Designing an antibody against a death-on-curing family toxin

The target is a death-on-curing family toxin from a type II toxin-antitoxin system of Chloroflexota.

Target sequence: MAINYLSQFDMLQIRTKLAAELREQFDVMNLNGLQSALAAPRQVVFGQELYPLLWDKAATLLTLLIRNHPFYDGNKRIAMLGVREFLRRNGWQLVVSHEEASAFTKGIVLGRNDVDEVKAWLQAHTHALQP

The binder is an antibody Fv, made of heavy and light variable domains.

Starting design: VH: EVKLVESGGGLVKPGGSLKLSCAASGFSFSKYKMSWVRQSPEKRLEWVAEVLPNGIRKYYPDTVTGRFTISRDNAKNILYLEMSSLRSEDTAMYYCTRALVEKGDDRSFGYWGQGTLVTVSA VL: DILLTQSPASLSASVGETVTITCRASENVDDDLAWYQQKQGKSPQLLVYNADELEEGVPSRFSGSGSDTQFSLKINTLQPEDFGTYYCQHGYRRPLTFGGGTKLEIK

This is the structural model for those sequences.
């Protein structure tokens, strides 16, 4: 099954929509950081995907969108919306309260969650989309 | 040690102008968002200006937009607030503030100077 | 603009008591809420950020809690240096706004 990845355009549209709702700007601060985060899920090393499972890809995407700080502000919220859209495109619905999502992304910023913990969290909060 | 020292406050008549300065030391000034927060005689706190680390993007509430200009000199580690068309409701203690974090979405005011008093009175 | 309503506006308490101050937001602010302490004649000082994270050097008798629209600051076992005024502030979107303050006085 081919993975449906997010593009830079997809992420900038997510940023723009959120910024308009909040009357914010959320301008790009580090374009290379954004591009790197979006490329990482499909990285290949020695002929093997570094992140072969959907859950590895989603966890890496969320973590790097936050850690690379691609926008001046709104990075946690934009990253969560991004990973939600990535999972949706690939047949999964992320179901989580605002409180739980906010607490978890704060943990990523503070260095409390490694990529394996992010993977487990995403798996625990997602459900297969019905046909 | 983070230090923020404001200066330039004083007594001014309505319609007048003032320029506040904030000398910063003890941290990499050019890496942090900087802000001005004022406190009225009634002890109400109001955010009045923010400038991003590179000095290009600046933000203001409607109460001061068009009258106040924040700026920074990253070579001298000085934050400025130019105030014009001053009104009696601008009377306040003006605090220079630094963001808590260098990178991140947090918008708390991590460090505060001692303040400089601006009094606008006929 | 997001309005923050603090309760109570003032509070009298004795050294050794435990007190709780609340902050209600007019809109969801997630966990983007900070608490500040201002002692008489001094500038405000950050106590809590992200609703429940203590700033470095803040005594553990302080704790923040809450999310979305309802937040609290709890001070266990009040000390003489804890008297002053406490403010909440949200960072969810601009303009950034503060609560009206809660004055904590010695009984």
């Amino acid at each position: 099954m081919a993975i449906n990845y997010l593009s830079q355009f997809d992420m900038l549209q997510i940023r723009t929509k959120l910024a308009a709702e909040l009357r914010e700007q959320f301008d790009v601060m580090n374009l290379n950081g954004l591009q790197s985060a979006l490329a990482a899920p499909r990285q290949v090393v020695f002929g093997q995907e570094l992140y072969p499972l959907l859950w590895d890809k989603a966890a890496t995407l969320l973590t790097l969108l936050i850690r690379n700080h691609p926008f001046y502000d709104g990075n946690k919220r934009i990253a969560m919306l991004g990973v939600r859209e990535f999972l949706r495109r690939n047949g999964w619905q992320l179901v989580v309260s605002h409180e739980e999502a906010s607490a978890f992304t704060k943990g990523i910023v503070l260095g409390r969650n490694d990529v394996d913990e992010v993977k487990a969290w995403l798996q625990a909060h997602t459900h297969a989309l019905q046909p | 040690e983070v230090k923020l020292v404001e200066s330039g406050g004083g007594l001014v008549k309505p319609g007048g102008s003032l320029k506040l300065s904030c000398a910063a030391s003890g941290f990499s000034f050019s890496k942090y968002k900087m802000s001005w927060v004022r406190q009225s005689p009634e002890k109400r706190l109001e955010w009045v200006a923010e400038v991003l680390p590179n000095g290009i993007r600046k933000y203001y509430p409607d109460t001061v937009t068009g009258r106040f200009t924040i700026s920074r000199d990253n070579a001298k580690n000085i934050l400025y607030l130019e105030m014009s068309s001053l009104r009696s409701e601008d009377t306040a203690m003006y605090y220079c503030t630094r963001a808590l974090v260098e990178k991140g979405d947090d918008r708390s005011f991590g460090y505060w100077g001692q303040g400089t008093l601006v009094t606008v009175s006929a | 603009d997001i309005l923050l309503t603090q309760s109570p506006a003032s509070l009298s308490a004795s050294v050794g008591e435990t007190v709780t101050i609340t902050c209600r937001a007019s809109e969801n602010v997630d966990d983007d809420l900070a608490w500040y302490q201002q002692k008489q004649g001094k500038s405000p000082q950050l106590l809590v950020y992200n609703a429940d994270e203590l700033e470095e050097g803040v005594p553990s008798r302080f704790s923040g809690s809450g999310s979305d629209t309802q937040f609290s600051l709890k001070i266990n076992t009040l000390q003489p240096e804890d008297f002053g005024t406490y403010y909440c502030q949200h960072g969810y979107r601009r303009p950034l706004t503060f609560g009206g303050g809660t004055k904590l006085e010695i009984k």

The site includes loop residues around E24 and from H69 to G74, helical residues N75 to R77, and a helix face from H98 to L110, followed by R112. Binder residues carry H: or L: for their chain, target residues have no prefix, and numbering is sequential along each chain. None of these antibodies has been made or assayed, and all structures and binding effects are computed. Each round modifies the parent, the best design so far.

Round 1 makes the replacements H:G104Y/L:D31H. In CDR-H3, H:G104 has a backbone hydrogen bond to H69, while in CDR-L1, L:D31 hydrogen-bonds to S102 and forms a salt bridge with K106. The pair is predicted to impair binding and is dropped. The histidine keeps the S102 bond and lies against E99 and A103, but the K106 bridge disappears, and the tyrosine only grazes H69. Either loss could be responsible.

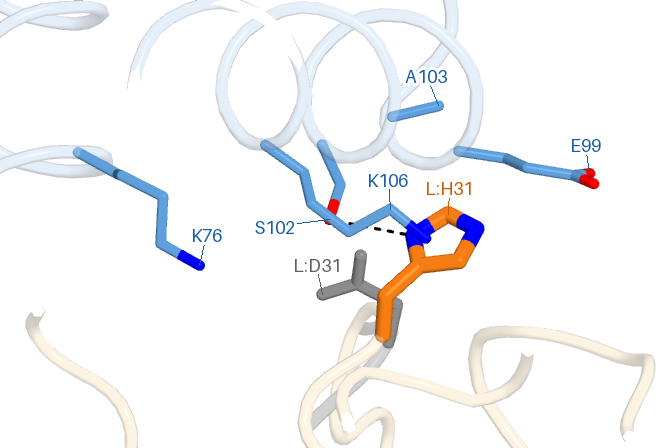
L:D31H is shown with K76, E99, S102, A103 and K106, with the old side chain in gray, the new one in orange and target residues in blue. These views use one predicted model apiece and draw its polar contacts as dashes; only those that persist from model to model count as bonds in the text.

Round 2 tries L:N50G in CDR-L2, where the asparagine rests against K106 and shares a backbone hydrogen bond with it. This is expected to help, and the variant becomes the parent. Glycine keeps the backbone bond, L:N28 and L:D30 gain contact with H98, and L:D31 gains a salt bridge to K76. Removing the side chain may let the neighboring CDR-L1 settle more favorably.

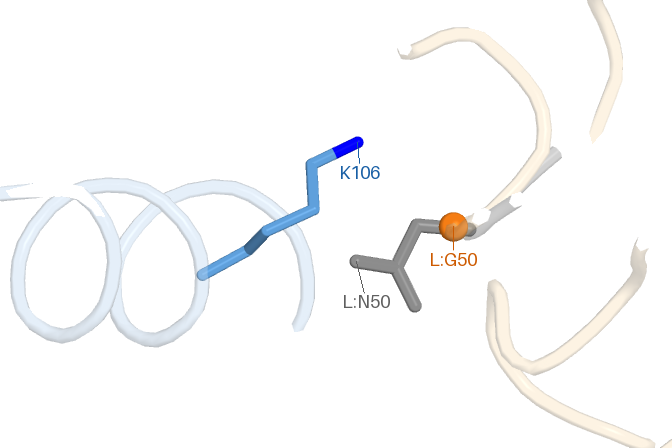
L:N50G is shown beside K106.

Round 3 tests H:G104N/L:D31N. The glycine bonds to H69 through the backbone, and the aspartate pairs with K76 and K106 and bonds to S102. Predicted binding is essentially unchanged, so the parent stays. H:N104 preserves the H69 bond, while L:N31 gives up the salt bridges and bonds to the backbone of S102. A negative charge at L:31 thus appears dispensable in this combination.

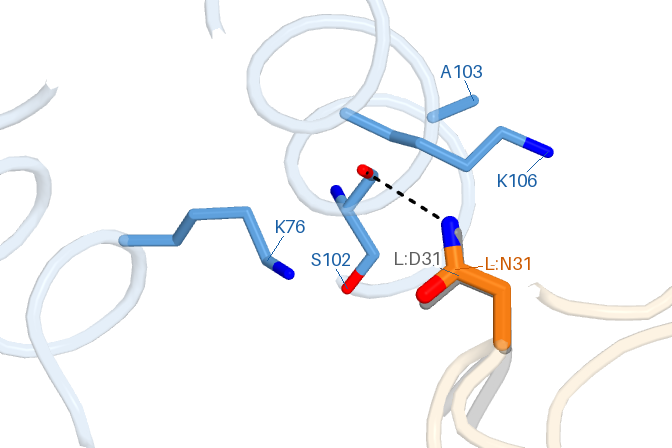
L:D31N is shown with K76, S102, A103 and K106.

Round 4 introduces H:K33R/H:L52I. The CDR-H1 lysine forms a salt bridge with D73, and the CDR-H2 leucine lies against Y72. The pair is expected to make little difference and is not kept. Isoleucine supplies similar hydrophobic contact, but the arginine only brushes Y72 and D73. The lysine's bridge may matter little, perhaps because H:R107 also pairs with D73.

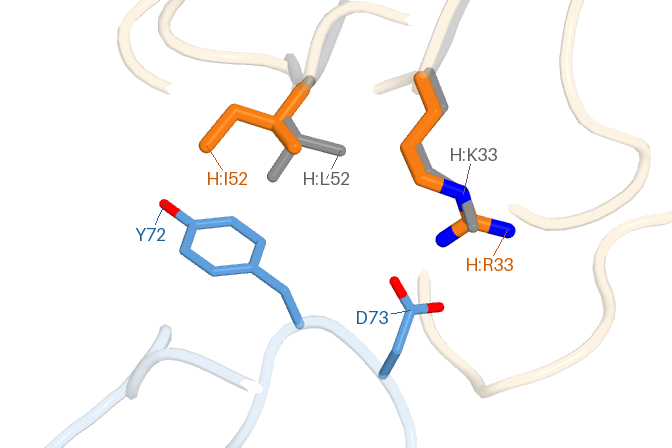
H:K33R/H:L52I is shown with Y72 and D73.

Round 5 makes H:G104N alone, replacing the glycine whose backbone bonds to H69. It is predicted to impair binding and is discarded. The asparagine makes only glancing contact with H69 and V109, and the bonds from L:N28 to H98 and from L:D31 to K76 are lost. Comparison with round 3 suggests that L:D31N offsets the cost of this replacement.

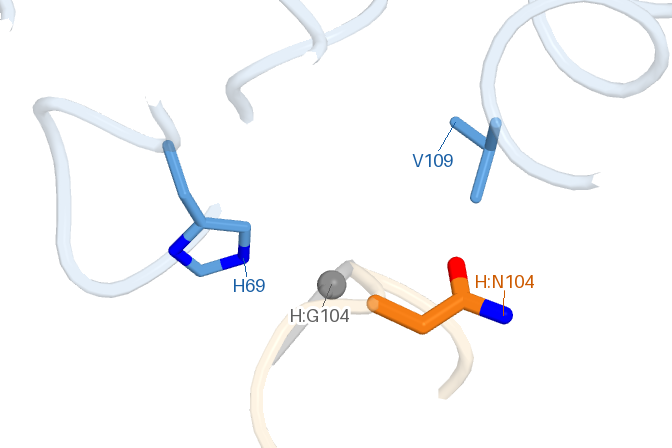
H:G104N is shown with H69 and V109.

Round 6 combines H:N54R/L:D30E. In this parent, the CDR-H2 asparagine scarcely reaches Y72, while the aspartate bonds to H98 and contacts both H98 and S102. The combination is expected to hurt, and the parent stands. Arginine gains nothing at Y72. Glutamate stays against the helix, but neither it nor L:N28 bonds to H98. The longer acid may disturb the loop's fit, although its effect is not isolated.

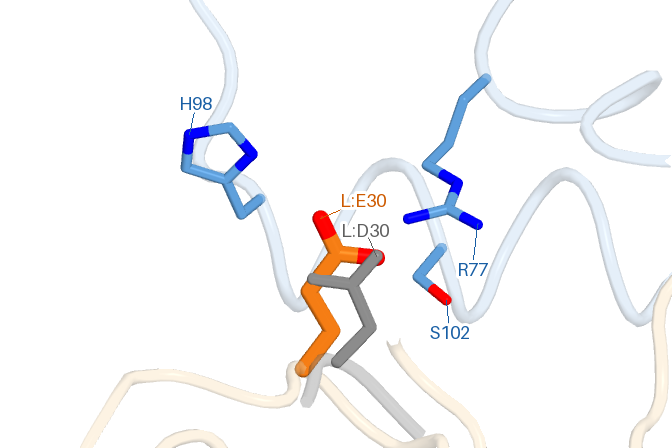
L:D30E is shown with R77, H98 and S102.

Round 7 tries L:N28D/L:Y92Q. L:N28 hydrogen-bonds to H98, and L:Y92 in CDR-L3 sits against L22 and R77, with a backbone bond to R77. The pair is predicted to impair binding severely and is rejected. The complex cannot be modelled reliably, so there are no new contacts to interpret. Losing the broad aromatic surface is a plausible cause, but the added charge could also contribute.

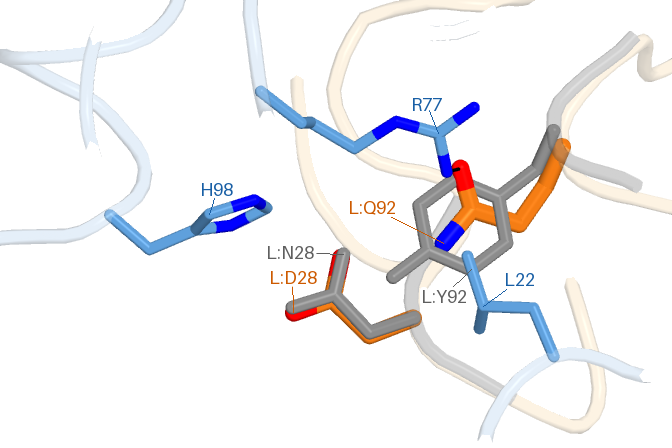
L:N28D/L:Y92Q is shown with L22, R77 and H98.

Round 8 tests H:K33R/L:G50W. The lysine pairs with D73, and the glycine offers only its backbone bond to K106. These replacements are predicted to improve binding, and both are carried forward. Tryptophan retains the bond and spreads across K106, V109 and L110, while the arginine just skims Y72. H:D105 also takes over from L:D31 in pairing with K76. Covering the helix's hydrophobic patch is the likeliest benefit, though this round cannot separate the replacements.

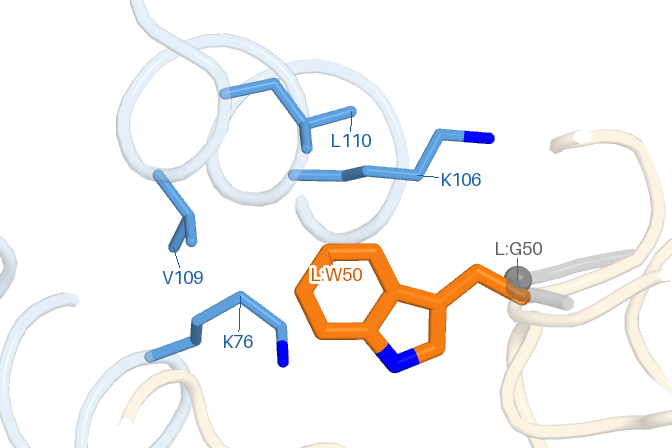
L:G50W is shown with K76, K106, V109 and L110.

Round 9 returns to H:G104N/L:D31N. The glycine still bonds to H69, and the aspartate now pairs only with K106. This time the pair is expected to help, giving a new parent. H:N104 keeps the H69 bond, and L:N31 nestles against S102 and bonds to its backbone. With K76 already served by H:D105, neutralizing L:31 may cost less than in round 3. The value of a replacement can depend on its surroundings.

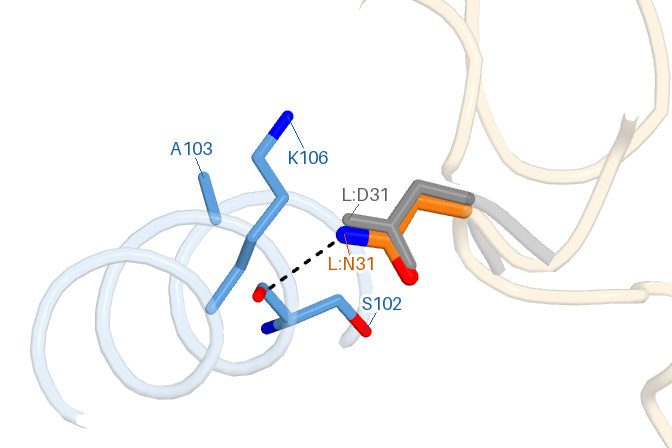
L:D31N is shown with S102, A103 and K106.

Round 10 makes L:D30Y, replacing an aspartate now only loosely near R77, H98 and S102. It is predicted to impair binding and is set aside. The tyrosine lies against H98, and CDR-H2 gains contacts with Y72 and Q25. These contacts do not explain the decline, a reminder that added contact need not improve a design.

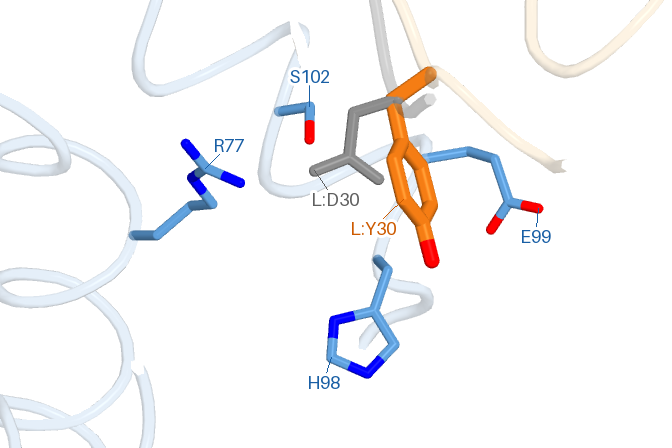
L:D30Y is shown with R77, H98, E99 and S102.

Round 11 tries L:W50N, exchanging the ring that covers K106, V109 and L110 for the starting residue. This is expected to hurt greatly, so tryptophan stays. Asparagine touches only K106 and lacks the backbone bond, and H:N104 loses its bond to H69. The result supports a real contribution from the hydrophobic ring. Since glycine also outperforms asparagine, size alone is not the explanation, and the polar amide may simply suit this surface poorly.

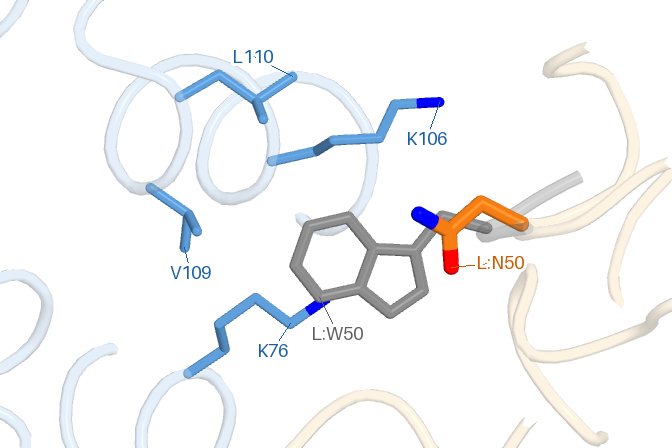
L:W50N is shown with K76, K106, V109 and L110.

Round 12 introduces H:K103L/H:D105S in CDR-H3. The lysine lies against M29 and H69. The aspartate bonds to H69, N75 and the backbone from G74 to K76, and forms a salt bridge with K76. The pair is predicted to impair binding sharply and is dropped. Leucine keeps H69 but loses M29, and serine loses the whole bonding network. A carboxylate suits the start of a helix, where backbone NH groups lack partners, so its removal probably matters, though the leucine may share the blame.

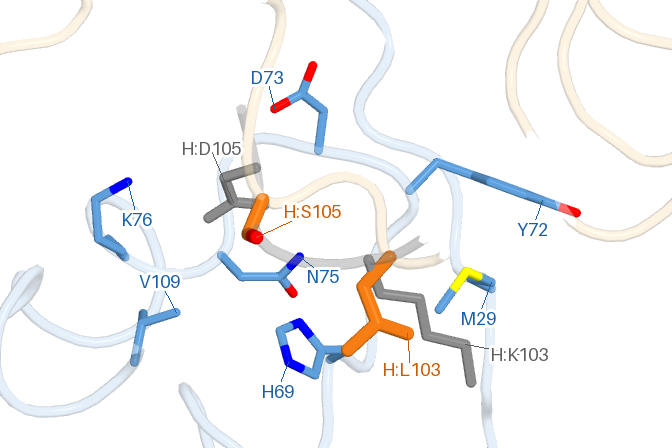
H:K103L/H:D105S is shown with M29, H69, Y72, D73, N75, K76 and V109.

Round 13 tests H:R107K/L:E53D. The CDR-H3 arginine bridges E24 and D73, while the CDR-L2 glutamate pairs with K106 and R112 and rests on K106 and L110. A large loss of binding is predicted, and the parent is retained. Lysine pairs only with D73, and aspartate keeps the salt bridges without the close packing. Both charges are conserved, so reach and shape probably matter at one or both positions.

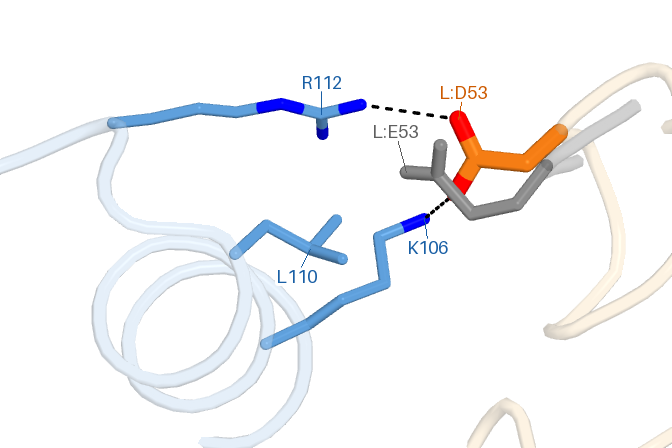
L:E53D is shown with K106, L110 and R112.

Round 14 combines H:K103T/L:R93M. The lysine contacts M29 and H69, and the CDR-L3 arginine lies against L22, near the like charge of R23. The pair is expected to hurt considerably and is not adopted. Methionine keeps L22 and removes the repulsion, but threonine misses M29, and H:D105 and H:R107 pack less closely against D73. As in round 12, shortening H:103 may loosen CDR-H3, but neither round isolates it.

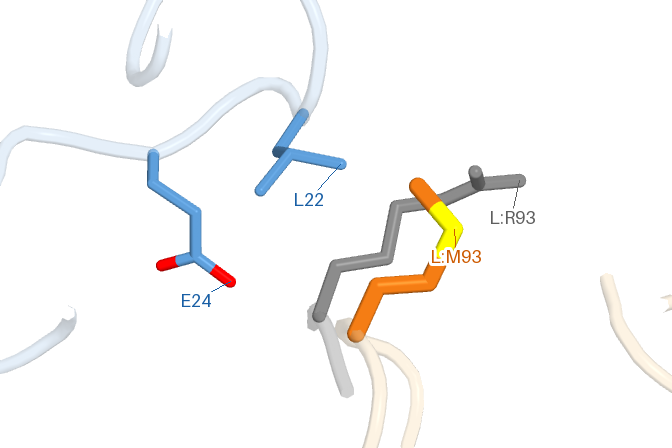
L:R93M is shown with L22 and E24.

Round 15 makes H:R107Y, replacing the arginine that pairs with E24 and D73. It is predicted to impair binding strongly and is rejected. Tyrosine contacts and hydrogen-bonds to D73 but forms no salt bridge, and H:D105 loses its bridge to K76. Together with round 13, this suggests that the acidic pair is best met by arginine's broad, charged guanidinium group.

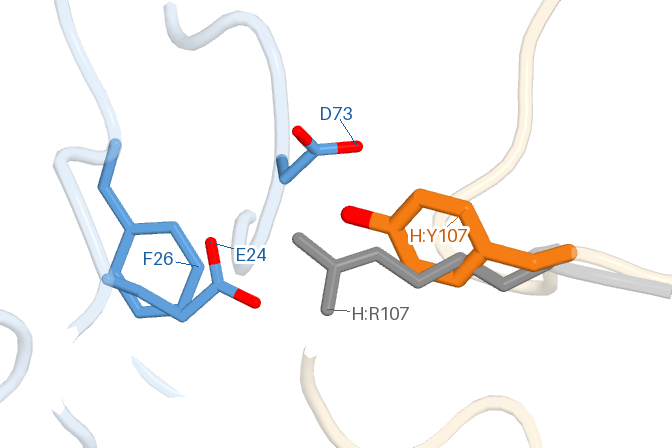
H:R107Y is shown with E24, F26 and D73.

The best design is the product of round 9, which differs from the start by H:K33R/H:G104N/L:D31N/L:N50W. Its interface is modelled with confidence, and its predicted binding is far better than that of the starting design.

Final design: VH: EVKLVESGGGLVKPGGSLKLSCAASGFSFSKYRMSWVRQSPEKRLEWVAEVLPNGIRKYYPDTVTGRFTISRDNAKNILYLEMSSLRSEDTAMYYCTRALVEKNDDRSFGYWGQGTLVTVSA VL: DILLTQSPASLSASVGETVTITCRASENVDNDLAWYQQKQGKSPQLLVYWADELEEGVPSRFSGSGSDTQFSLKINTLQPEDFGTYYCQHGYRRPLTFGGGTKLEIK

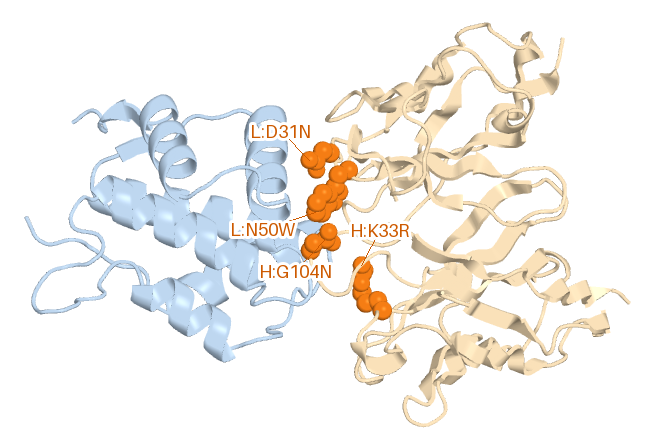
The whole final complex is shown with the target in pale blue, the binder in pale orange and side chains that differ from the start as orange spheres.

For this target, the predictions most clearly favor tryptophan at L:50, covering K106, V109 and L110, and arginine at H:107, joining E24 and D73. Results from paired replacements also favor aspartate at H:105 for the G74 to K76 backbone, lysine at H:103 along M29 and H69, glutamate at L:53 for K106 and R112, and tyrosine at L:92 against L22 and R77. Asparagines at H:104 and L:31 are favored together, in the parent that already carries H:R33 and L:W50. The predictions argue against asparagine at L:50, bulky side chains at L:30, loss of the backbone bond to H69, and shortening the charged side chains that span the site, even when their charge is preserved.